# Substitutions in an antibody Fv against a Bacillota HRDC domain-containing protein

Target, an HRDC domain-containing protein from Bacillota: MPIEDTPIYKELREYRIVKSREERIKAYYIYNNAQMEQIIAEMPETYGELMQIKGFADKNCSKYGDAIIDIVKKHK

Starting Fv, with heavy chain (HC) and light chain (LC) each numbered sequentially: VH: EVKLVESGGGLVQPGGSLSLSCAASGFTLSYRHMTWVRQPPGKALEWLALIRNIFRGSTTEYSASVKGRFTISRDNSQSILYLQMNALRAEDSATYYCTRIVGRSGAMNYWGQGTTLTVSS VL: DIQMTQSPASLSVSVGETVTITCRATKNIDNKLAWYQQKQGRSPQLLVYAASFLADGVPSRFSGSGSGTQFSLRINSLQSEDFGNYYCQHGKSFPLTFGGGTKLEIK

In silico complex, binder last:
Amino acid sequence: MPIEDTPIYKELREYRIVKSREERIKAYYIYNNAQMEQIIAEMPETYGELMQIKGFADKNCSKYGDAIIDIVKKHK
Amino acid sequence: EVKLVESGGGLVQPGGSLSLSCAASGFTLSYRHMTWVRQPPGKALEWLALIRNIFRGSTTEYSASVKGRFTISRDNSQSILYLQMNALRAEDSATYYCTRIVGRSGAMNYWGQGTTLTVSS
Amino acid sequence: DIQMTQSPASLSVSVGETVTITCRATKNIDNKLAWYQQKQGRSPQLLVYAASFLADGVPSRFSGSGSGTQFSLRINSLQSEDFGNYYCQHGKSFPLTFGGGTKLEIK
Repeated sequence: MPIEDTPIYKELREYRIVKSREERIKAYYIYNNAQMEQIIAEMPETYGELMQIKGFADKNCSKYGDAIIDIVKKHK
Repeated sequence: EVKLVESGGGLVQPGGSLSLSCAASGFTLSYRHMTWVRQPPGKALEWLALIRNIFRGSTTEYSASVKGRFTISRDNSQSILYLQMNALRAEDSATYYCTRIVGRSGAMNYWGQGTTLTVSS
Repeated sequence: DIQMTQSPASLSVSVGETVTITCRATKNIDNKLAWYQQKQGRSPQLLVYAASFLADGVPSRFSGSGSGTQFSLRINSLQSEDFGNYYCQHGKSFPLTFGGGTKLEIK
């Protein structure tokens, strides 16, 4: 099954759309498609695990980290 | 809760074959990288084999000690991981664990209780 | 292949002491180092991943440090339940390899 058709991909993309509208920035400033695919491939359930993915420093983890982890846990 | 339960261990003669199973629950097996690790009595841990998640094409890796003799596989619909072991030797006697890997760190964050293989004549 | 050299091989200490176990890699493994505890007759349990991150439920008296080729696990205020074997393991490349273990005995 293509990654784009998975429920977790769709939820991560929807979250990104909502946040980009709220913050009035381009969607890829939230996280880009490569980062989203790494989230799915790694399925991080903690901040420590999320921080191991390229582009998710402490700042990024605190800003979007709770939501990303919650989405991953829904689909685990 | 994440749970891993190994089964299929037993007594086998040298040159024999055995298949181990690992029942996985509490997570989607196809989304995770999974491994087998063994531990001979009183000795250190040894990684044996890995199967990647479906997003990495379910590709496999083997240690030199088992390559060509052991095959890791999984049935995603039943949520079962397998280790097919052929051409067994006395040095394969160990407790066998299935584990789930934390991808980028390579750490093994969940372990089953283990199943014991004894290879002897 | 990357080999992990773990020291000491065994250690006899009293409850309340501070213990440090070390692990050296033959090549740079960045922070891709894990520590495990294995009590007698039990499965290994993850203590630390990515060199310094505690796994869920691990007491704060445990800490990991290091990067590159040199790593340590520190146990402050050793408790009686901490006895057992400790293993390091790298996740940088295949094969994944474990250290030889450290047997921690209560004096």

All structures and outcomes here are computed predictions, and none was measured experimentally.

## Variant 1: HC p.Val102Leu

HC Val102, in CDR-H3, packed against target Glu49. The substitution was predicted to compromise affinity relative to the starting design, the first incumbent. The model could not place the variant reliably. Leucine reaches farther than valine and may have fitted poorly in this setting, but no contacts were available to confirm that.

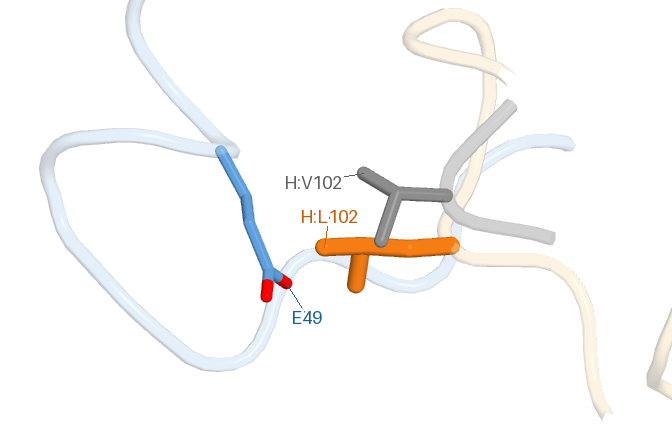
HC p.Val102Leu beside target Glu49, with the old side chain gray, the new one orange and target residues blue. Dashes in these pictures mark polar contacts in a single prediction; the text follows the consensus of the predictions, so the two can differ.

## Variant 2: LC p.Asn31Tyr

LC Asn31, in CDR-L1, hydrogen-bonded to target Gln52. Under p.Asn31Tyr, predicted binding was worse, and the complex had no dependable geometry. Tyrosine can also hydrogen-bond, but its long ring may have carried the hydroxyl past a partner that suited the short amide.

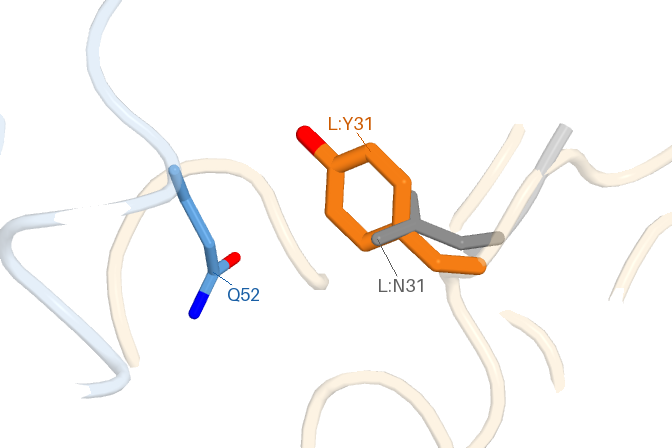
LC p.Asn31Tyr beside target Gln52.

## Variant 3: HC p.Arg100Asp

HC Arg100, in CDR-H3, formed a salt bridge with target Glu45. Aspartate here was predicted to disfavor complex formation. No trustworthy binding mode emerged, plausibly because reversing the charge replaced attraction to the glutamate with repulsion.

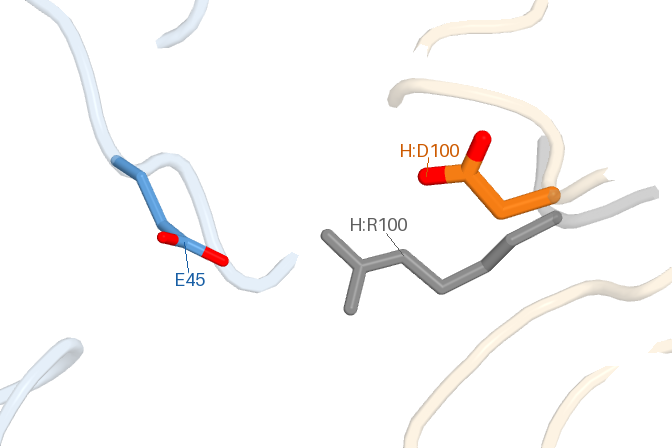
HC p.Arg100Asp beside target Glu45.

## Variant 4: HC p.Gly26Val, HC p.Tyr31Lys, LC p.Ala50Phe

In CDR-H1, Gly26 grazed target Lys76 and Tyr31 packed against target Met43, while Ala50 in CDR-L2 rested on target Gln52. When it came to this trio, modelled binding got worse, and the docking was uncertain. Lysine may have been a poor partner for methionine, or the larger valine and phenylalanine may have lacked room. Their effects could not be separated.

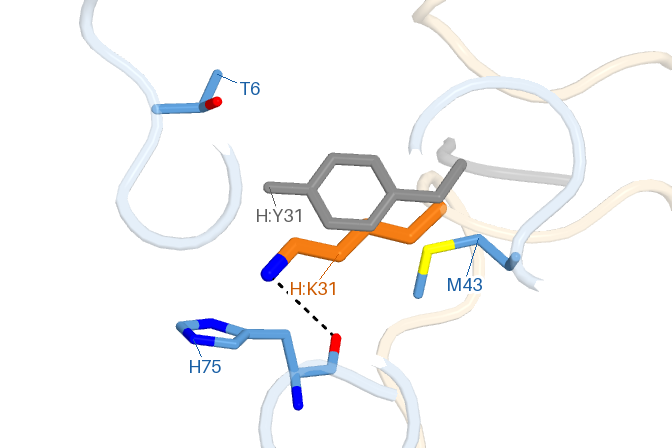
HC p.Tyr31Lys with target Thr6, Met43 and His75.

## Variant 5: HC p.Phe27Tyr, HC p.Arg104Asp

HC Phe27, in CDR-H1, only brushed target Lys76. HC Arg104, in CDR-H3, packed against target Glu42 and Ile53, hydrogen-bonding to Glu42 through its own backbone and also to the backbone of target Gln52.

The variant was predicted to bind worse, and its placement was unresolved. A short acid beside a glutamate seemed the likelier culprit, though it was not tested alone.

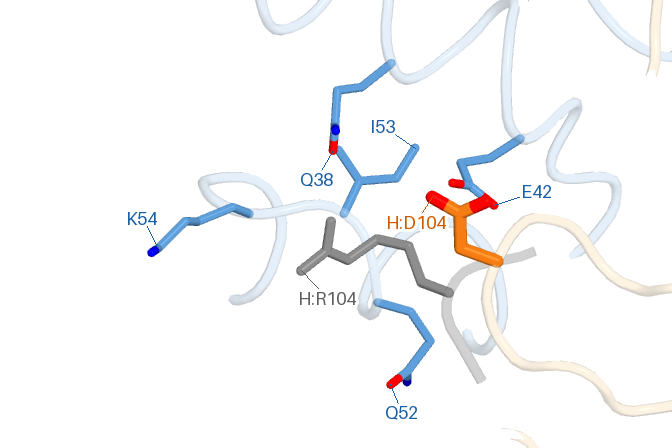
HC p.Arg104Asp with target Gln38, Glu42, Gln52, Ile53 and Lys54.

## Variant 6: HC p.Arg104Tyr, LC p.Tyr49Phe

HC Arg104 spanned target Glu42, Gln52 and Ile53. LC Tyr49, a framework residue, packed on target Gly48 and Glu49 and hydrogen-bonded to target Thr46 and the Glu49 backbone.

The pair compromised predicted affinity, leaving no credible arrangement of the complex. One substitution removed a flexible positive side chain and the other a hydrogen-bonding hydroxyl, so either could have been responsible.

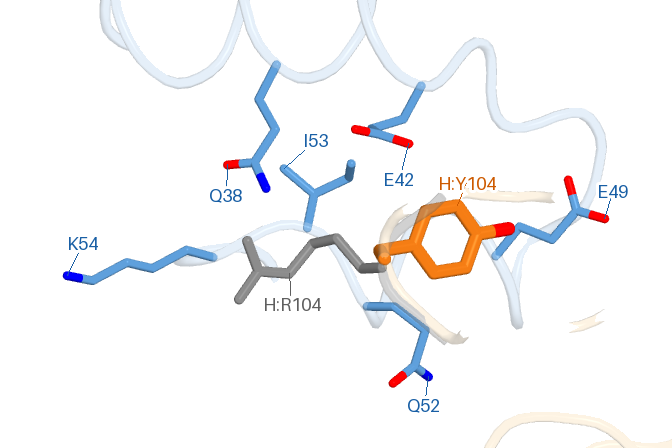
HC p.Arg104Tyr with target Gln38, Glu42, Glu49, Gln52, Ile53 and Lys54.

## Variant 7: HC p.Arg56Leu, LC p.Lys32Ala, LC p.Phe53Asn

HC Arg56, in CDR-H2, lightly touched target Ala41 and Glu42, and LC Lys32, in CDR-L1, had no lasting contact. LC Phe53, in CDR-L2, lay against target Gly48 and Met51.

Under these substitutions, computed binding was worse, with no reliable orientation. Asparagine probably could not cover the surface that the ring had, and losing two positive charges near an acidic site may have contributed.

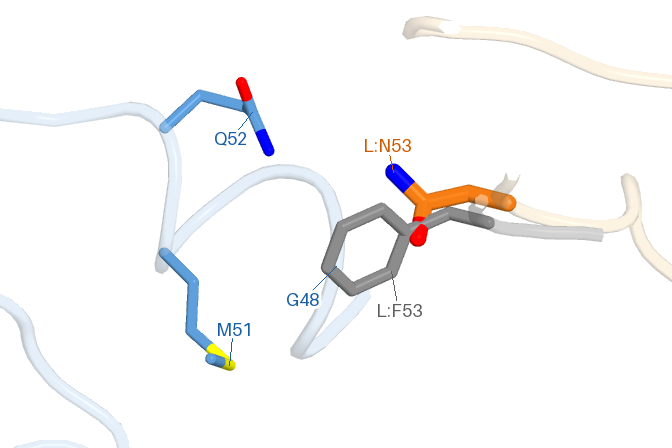
LC p.Phe53Asn with target Gly48, Met51 and Gln52.

## Variant 8: HC p.Thr28Val, HC p.Gly103Val, LC p.Tyr49Trp

HC Thr28, in CDR-H1, hydrogen-bonded to the backbone of target Lys76, and HC Gly103, in CDR-H3, skimmed target Glu42. LC Tyr49 engaged target Thr46, Gly48 and Glu49.

The combination was predicted to disfavor complex formation, and the model settled on no convincing fit. Both HC 28 and LC 49 lost hydroxyls and every new side chain was at least as bulky, leaving several possible causes.

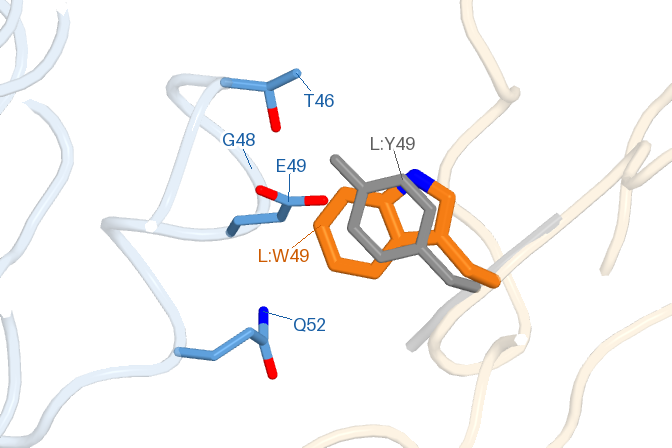
LC p.Tyr49Trp with target Thr46, Gly48, Glu49 and Gln52.

## Variant 9: LC p.Asp56Glu

LC Asp56, in CDR-L2, had marginal contact with target Thr46. With glutamate there, predicted binding stayed about where it was, and the incumbent was retained. The new side chain made no persistent contact, suggesting that a charge-preserving change at the rim mattered little.

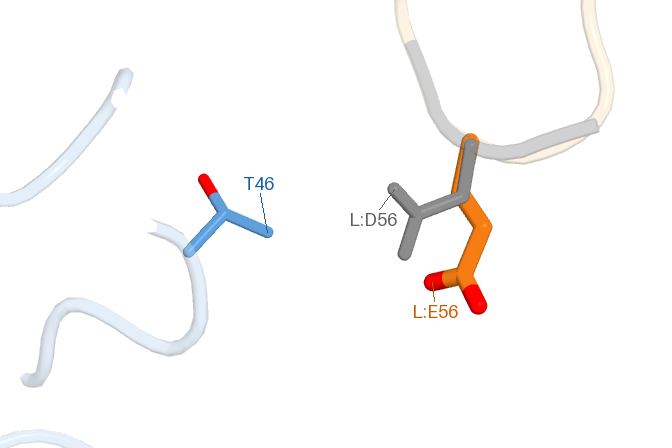
LC p.Asp56Glu beside target Thr46.

## Variant 10: HC p.Thr28Ile, HC p.Arg56Tyr

HC Thr28 bonded to the backbone of target Lys76, while HC Arg56 sat at the fringe of target Ala41 and Glu42. This variant was expected to bind worse than the incumbent and could not be positioned with confidence. Like variants 8 and 7, respectively, it removed the threonine hydroxyl and the arginine charge, and either loss might have mattered.

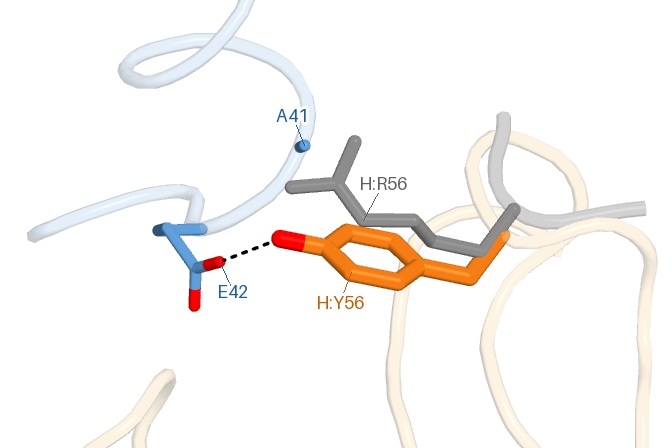
HC p.Arg56Tyr with target Ala41 and Glu42.

## Variant 11: HC p.Ile54Trp, HC p.Phe55Met, HC p.Val102Leu

In CDR-H2, Ile54 had no regular contact, and Phe55 packed against target Ile3, Thr6 and Ile40. HC Val102 leaned on target Glu49. Together, the substitutions boosted predicted affinity, and this variant became the incumbent.

HC Trp54 now covered target Thr6, HC Met55 packed on target Ile3 and Ala41, and HC Leu102 stayed against target Glu49. Hydrogen bonds appeared from HC Arg32 to the target Glu42 backbone and from HC Arg104 to target Gln38. LC Asn31 and Ala50 let go of target Gln52, and LC Tyr49 lost its bond to target Thr46.

A broad ring beside a flexible methionine may have fitted this largely nonpolar patch better. Since p.Val102Leu alone had fared worse, the CDR-H2 pair was the likelier source of the gain, although leucine might have behaved differently in their company.

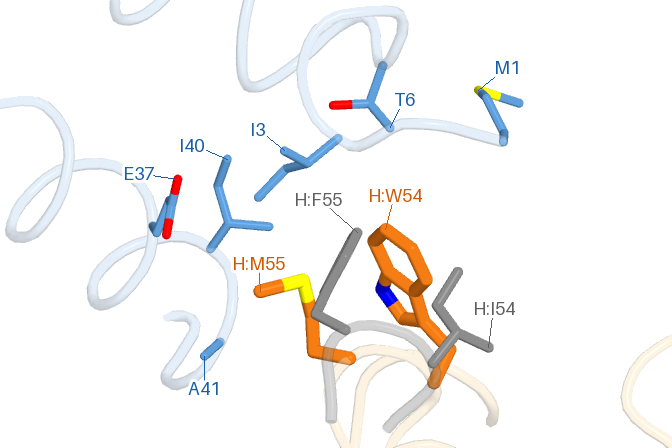
HC p.Phe55Met and p.Ile54Trp with target Met1, Ile3, Thr6, Glu37, Ile40 and Ala41.

## Variant 12: HC p.Gly103Phe, LC p.Ser52Asn

HC Gly103 scarcely reached target Glu42, and LC Ser52, in CDR-L2, made no consistent contact. Under this pair, predicted binding was better, and both substitutions entered the incumbent.

The HC Phe103 backbone hydrogen-bonded to target Glu42, while LC Asn52 remained unengaged. HC Tyr31 picked up target His75, HC His33 bonded to the target Ala41 backbone, and LC Asn31 regained target Gln52. HC Arg32 lost its bond to the target Glu42 backbone. Replacing glycine may have steadied CDR-H3, but neither substitution was isolated.

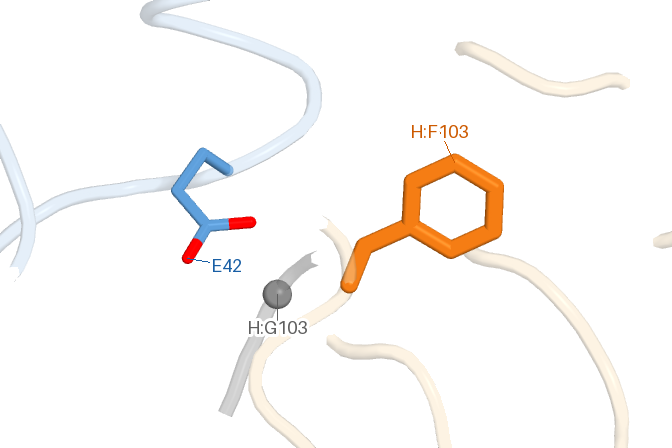
HC p.Gly103Phe beside target Glu42.

## Variant 13: HC p.Asn109Gly, LC p.Phe53Leu

HC Asn109, in CDR-H3, grazed target Glu49, and LC Phe53 covered target Gly48 and Met51. These substitutions were predicted to disfavor complex formation strongly.

HC Gly109 made no stable contact, and LC Leu53 kept target Gly48 but lost Met51. HC Arg56 gained a salt bridge to target Glu42, but the contacts of HC Tyr31 with target His75, HC Phe103 with target Glu42 and LC Asn31 with target Gln52 disappeared. Leucine may have been too small to replace the ring, and glycine may have loosened CDR-H3.

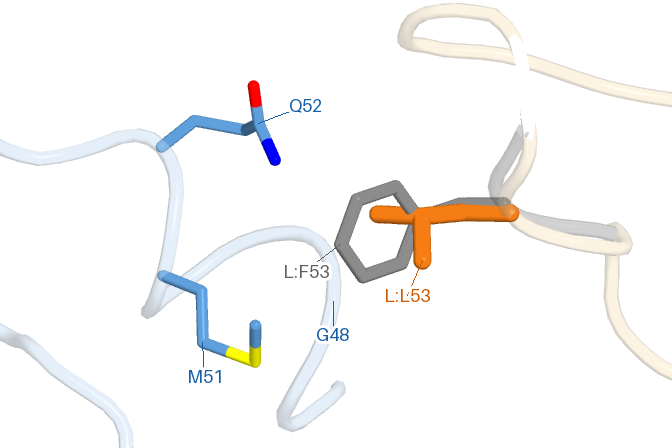
LC p.Phe53Leu with target Gly48, Met51 and Gln52.

## Variant 14: LC p.Asn31Asp, LC p.Ala50Gln, LC p.Asp56Thr

In the incumbent, LC Asn31 hydrogen-bonded to target Gln52, LC Ala50 packed against the same residue, and LC Asp56 just reached target Thr46. When it came to this set, modelled binding got much worse, and no dependable complex was obtained. Aspartate lacks asparagine's hydrogen-bond donor, and glutamine needs more room than alanine, so the fit around target Gln52 may have suffered.

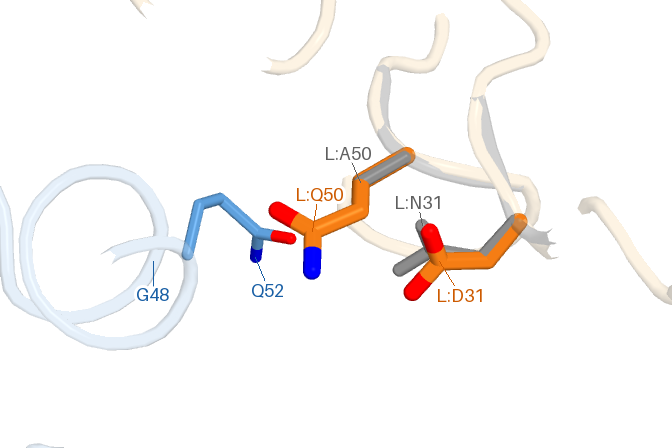
LC p.Ala50Gln and p.Asn31Asp near target Gly48 and Gln52, with the variant superimposed on the earlier design's pose.

## Variant 15: HC p.His33Ser

HC His33, in CDR-H1, hydrogen-bonded to the backbone of target Ala41. The serine variant was predicted to bind better and replaced the incumbent.

HC Ser33 itself had no sustained contact. Instead, HC Arg56 took over the target Ala41 backbone and formed a salt bridge with target Glu42, whose backbone again bonded to HC Arg32. HC Tyr31 left target His75, and LC Asn31 and Ala50 left target Gln52. The smaller side chain apparently gave the arginines room to engage, which may have outweighed those losses.

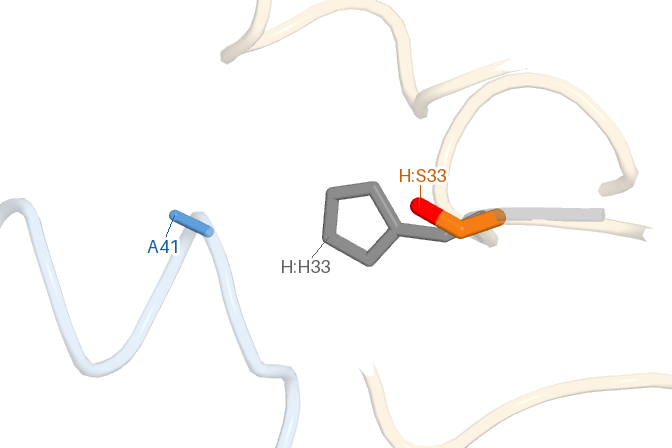
HC p.His33Ser beside target Ala41.

## Variant 16: HC p.Phe27Ala, HC p.Tyr31Leu, HC p.Phe103Ile

HC Phe27 brushed target Lys76, HC Tyr31 packed on target Met43, and HC Phe103 by now only skimmed target Glu42. The substitutions severely compromised predicted affinity.

HC Ala27 and Leu31 kept the same partners, the HC Ile103 backbone bonded to target Glu42, and HC Tyr110 gained a hydrogen bond to target Glu45. However, the arginine interactions gained in variant 15 all vanished. The aromatic rings may have supported the loop shapes that positioned those arginines, though no single ring could be credited.

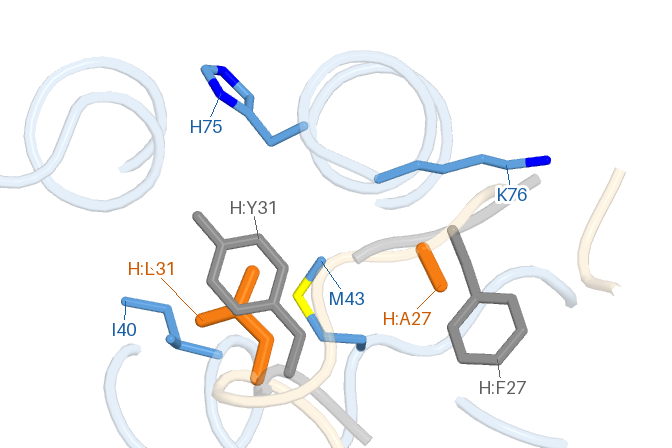
HC p.Tyr31Leu and p.Phe27Ala with target Ile40, Met43, His75 and Lys76.

## The final design and the target's preferences

Variant 15 was the best overall, with a confidently modelled interface and far better predicted binding than the start. It carried HC p.His33Ser, p.Ile54Trp, p.Phe55Met, p.Val102Leu and p.Gly103Phe, plus LC p.Ser52Asn.

Final sequence: VH: EVKLVESGGGLVQPGGSLSLSCAASGFTLSYRSMTWVRQPPGKALEWLALIRNWMRGSTTEYSASVKGRFTISRDNSQSILYLQMNALRAEDSATYYCTRILFRSGAMNYWGQGTTLTVSS VL: DIQMTQSPASLSVSVGETVTITCRATKNIDNKLAWYQQKQGRSPQLLVYAANFLADGVPSRFSGSGSGTQFSLRINSLQSEDFGNYYCQHGKSFPLTFGGGTKLEIK

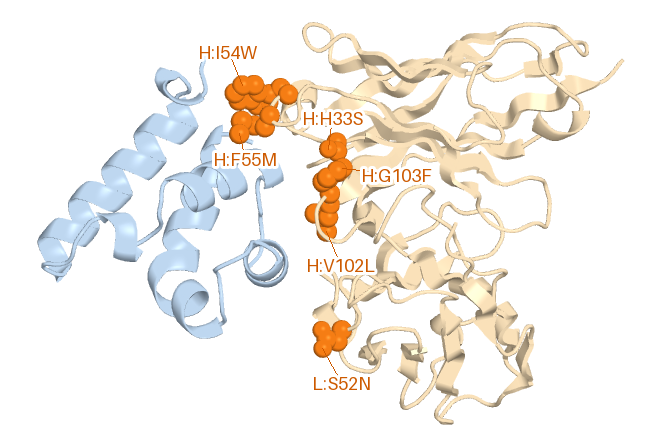
The whole final complex, with the target pale blue, the binder pale orange and side chains that differ from the start as orange spheres.

The predictions favored arginines around the target's acidic center: HC Arg32 and Arg100 at target Glu45, HC Arg56 at target Glu42, and HC Arg104 spanning target Gln38, Glu42 and Gln52. A small residue at HC 33 seemed to help that network form.

On the flanks, they favored large nonpolar or aromatic side chains. HC Trp54 and Met55 together covered target Ile3, Thr6, Glu37, Ile40 and Ala41, while HC Tyr31 lay on target Met43 and LC Phe53 on target Gly48 and Met51. Hydroxyl-bearing residues suited LC 49, against target Thr46 and Glu49, and HC 28, against the target Lys76 backbone.

The clearest things to avoid were an acid at HC 100 and tyrosine at LC 31. Judging only from combined substitutions, the predictions also disfavored replacing HC Arg56 or Arg104, removing those hydroxyls, enlarging LC Ala50, or giving up the aromatic rings at HC 27, 31 and 103 and LC 53.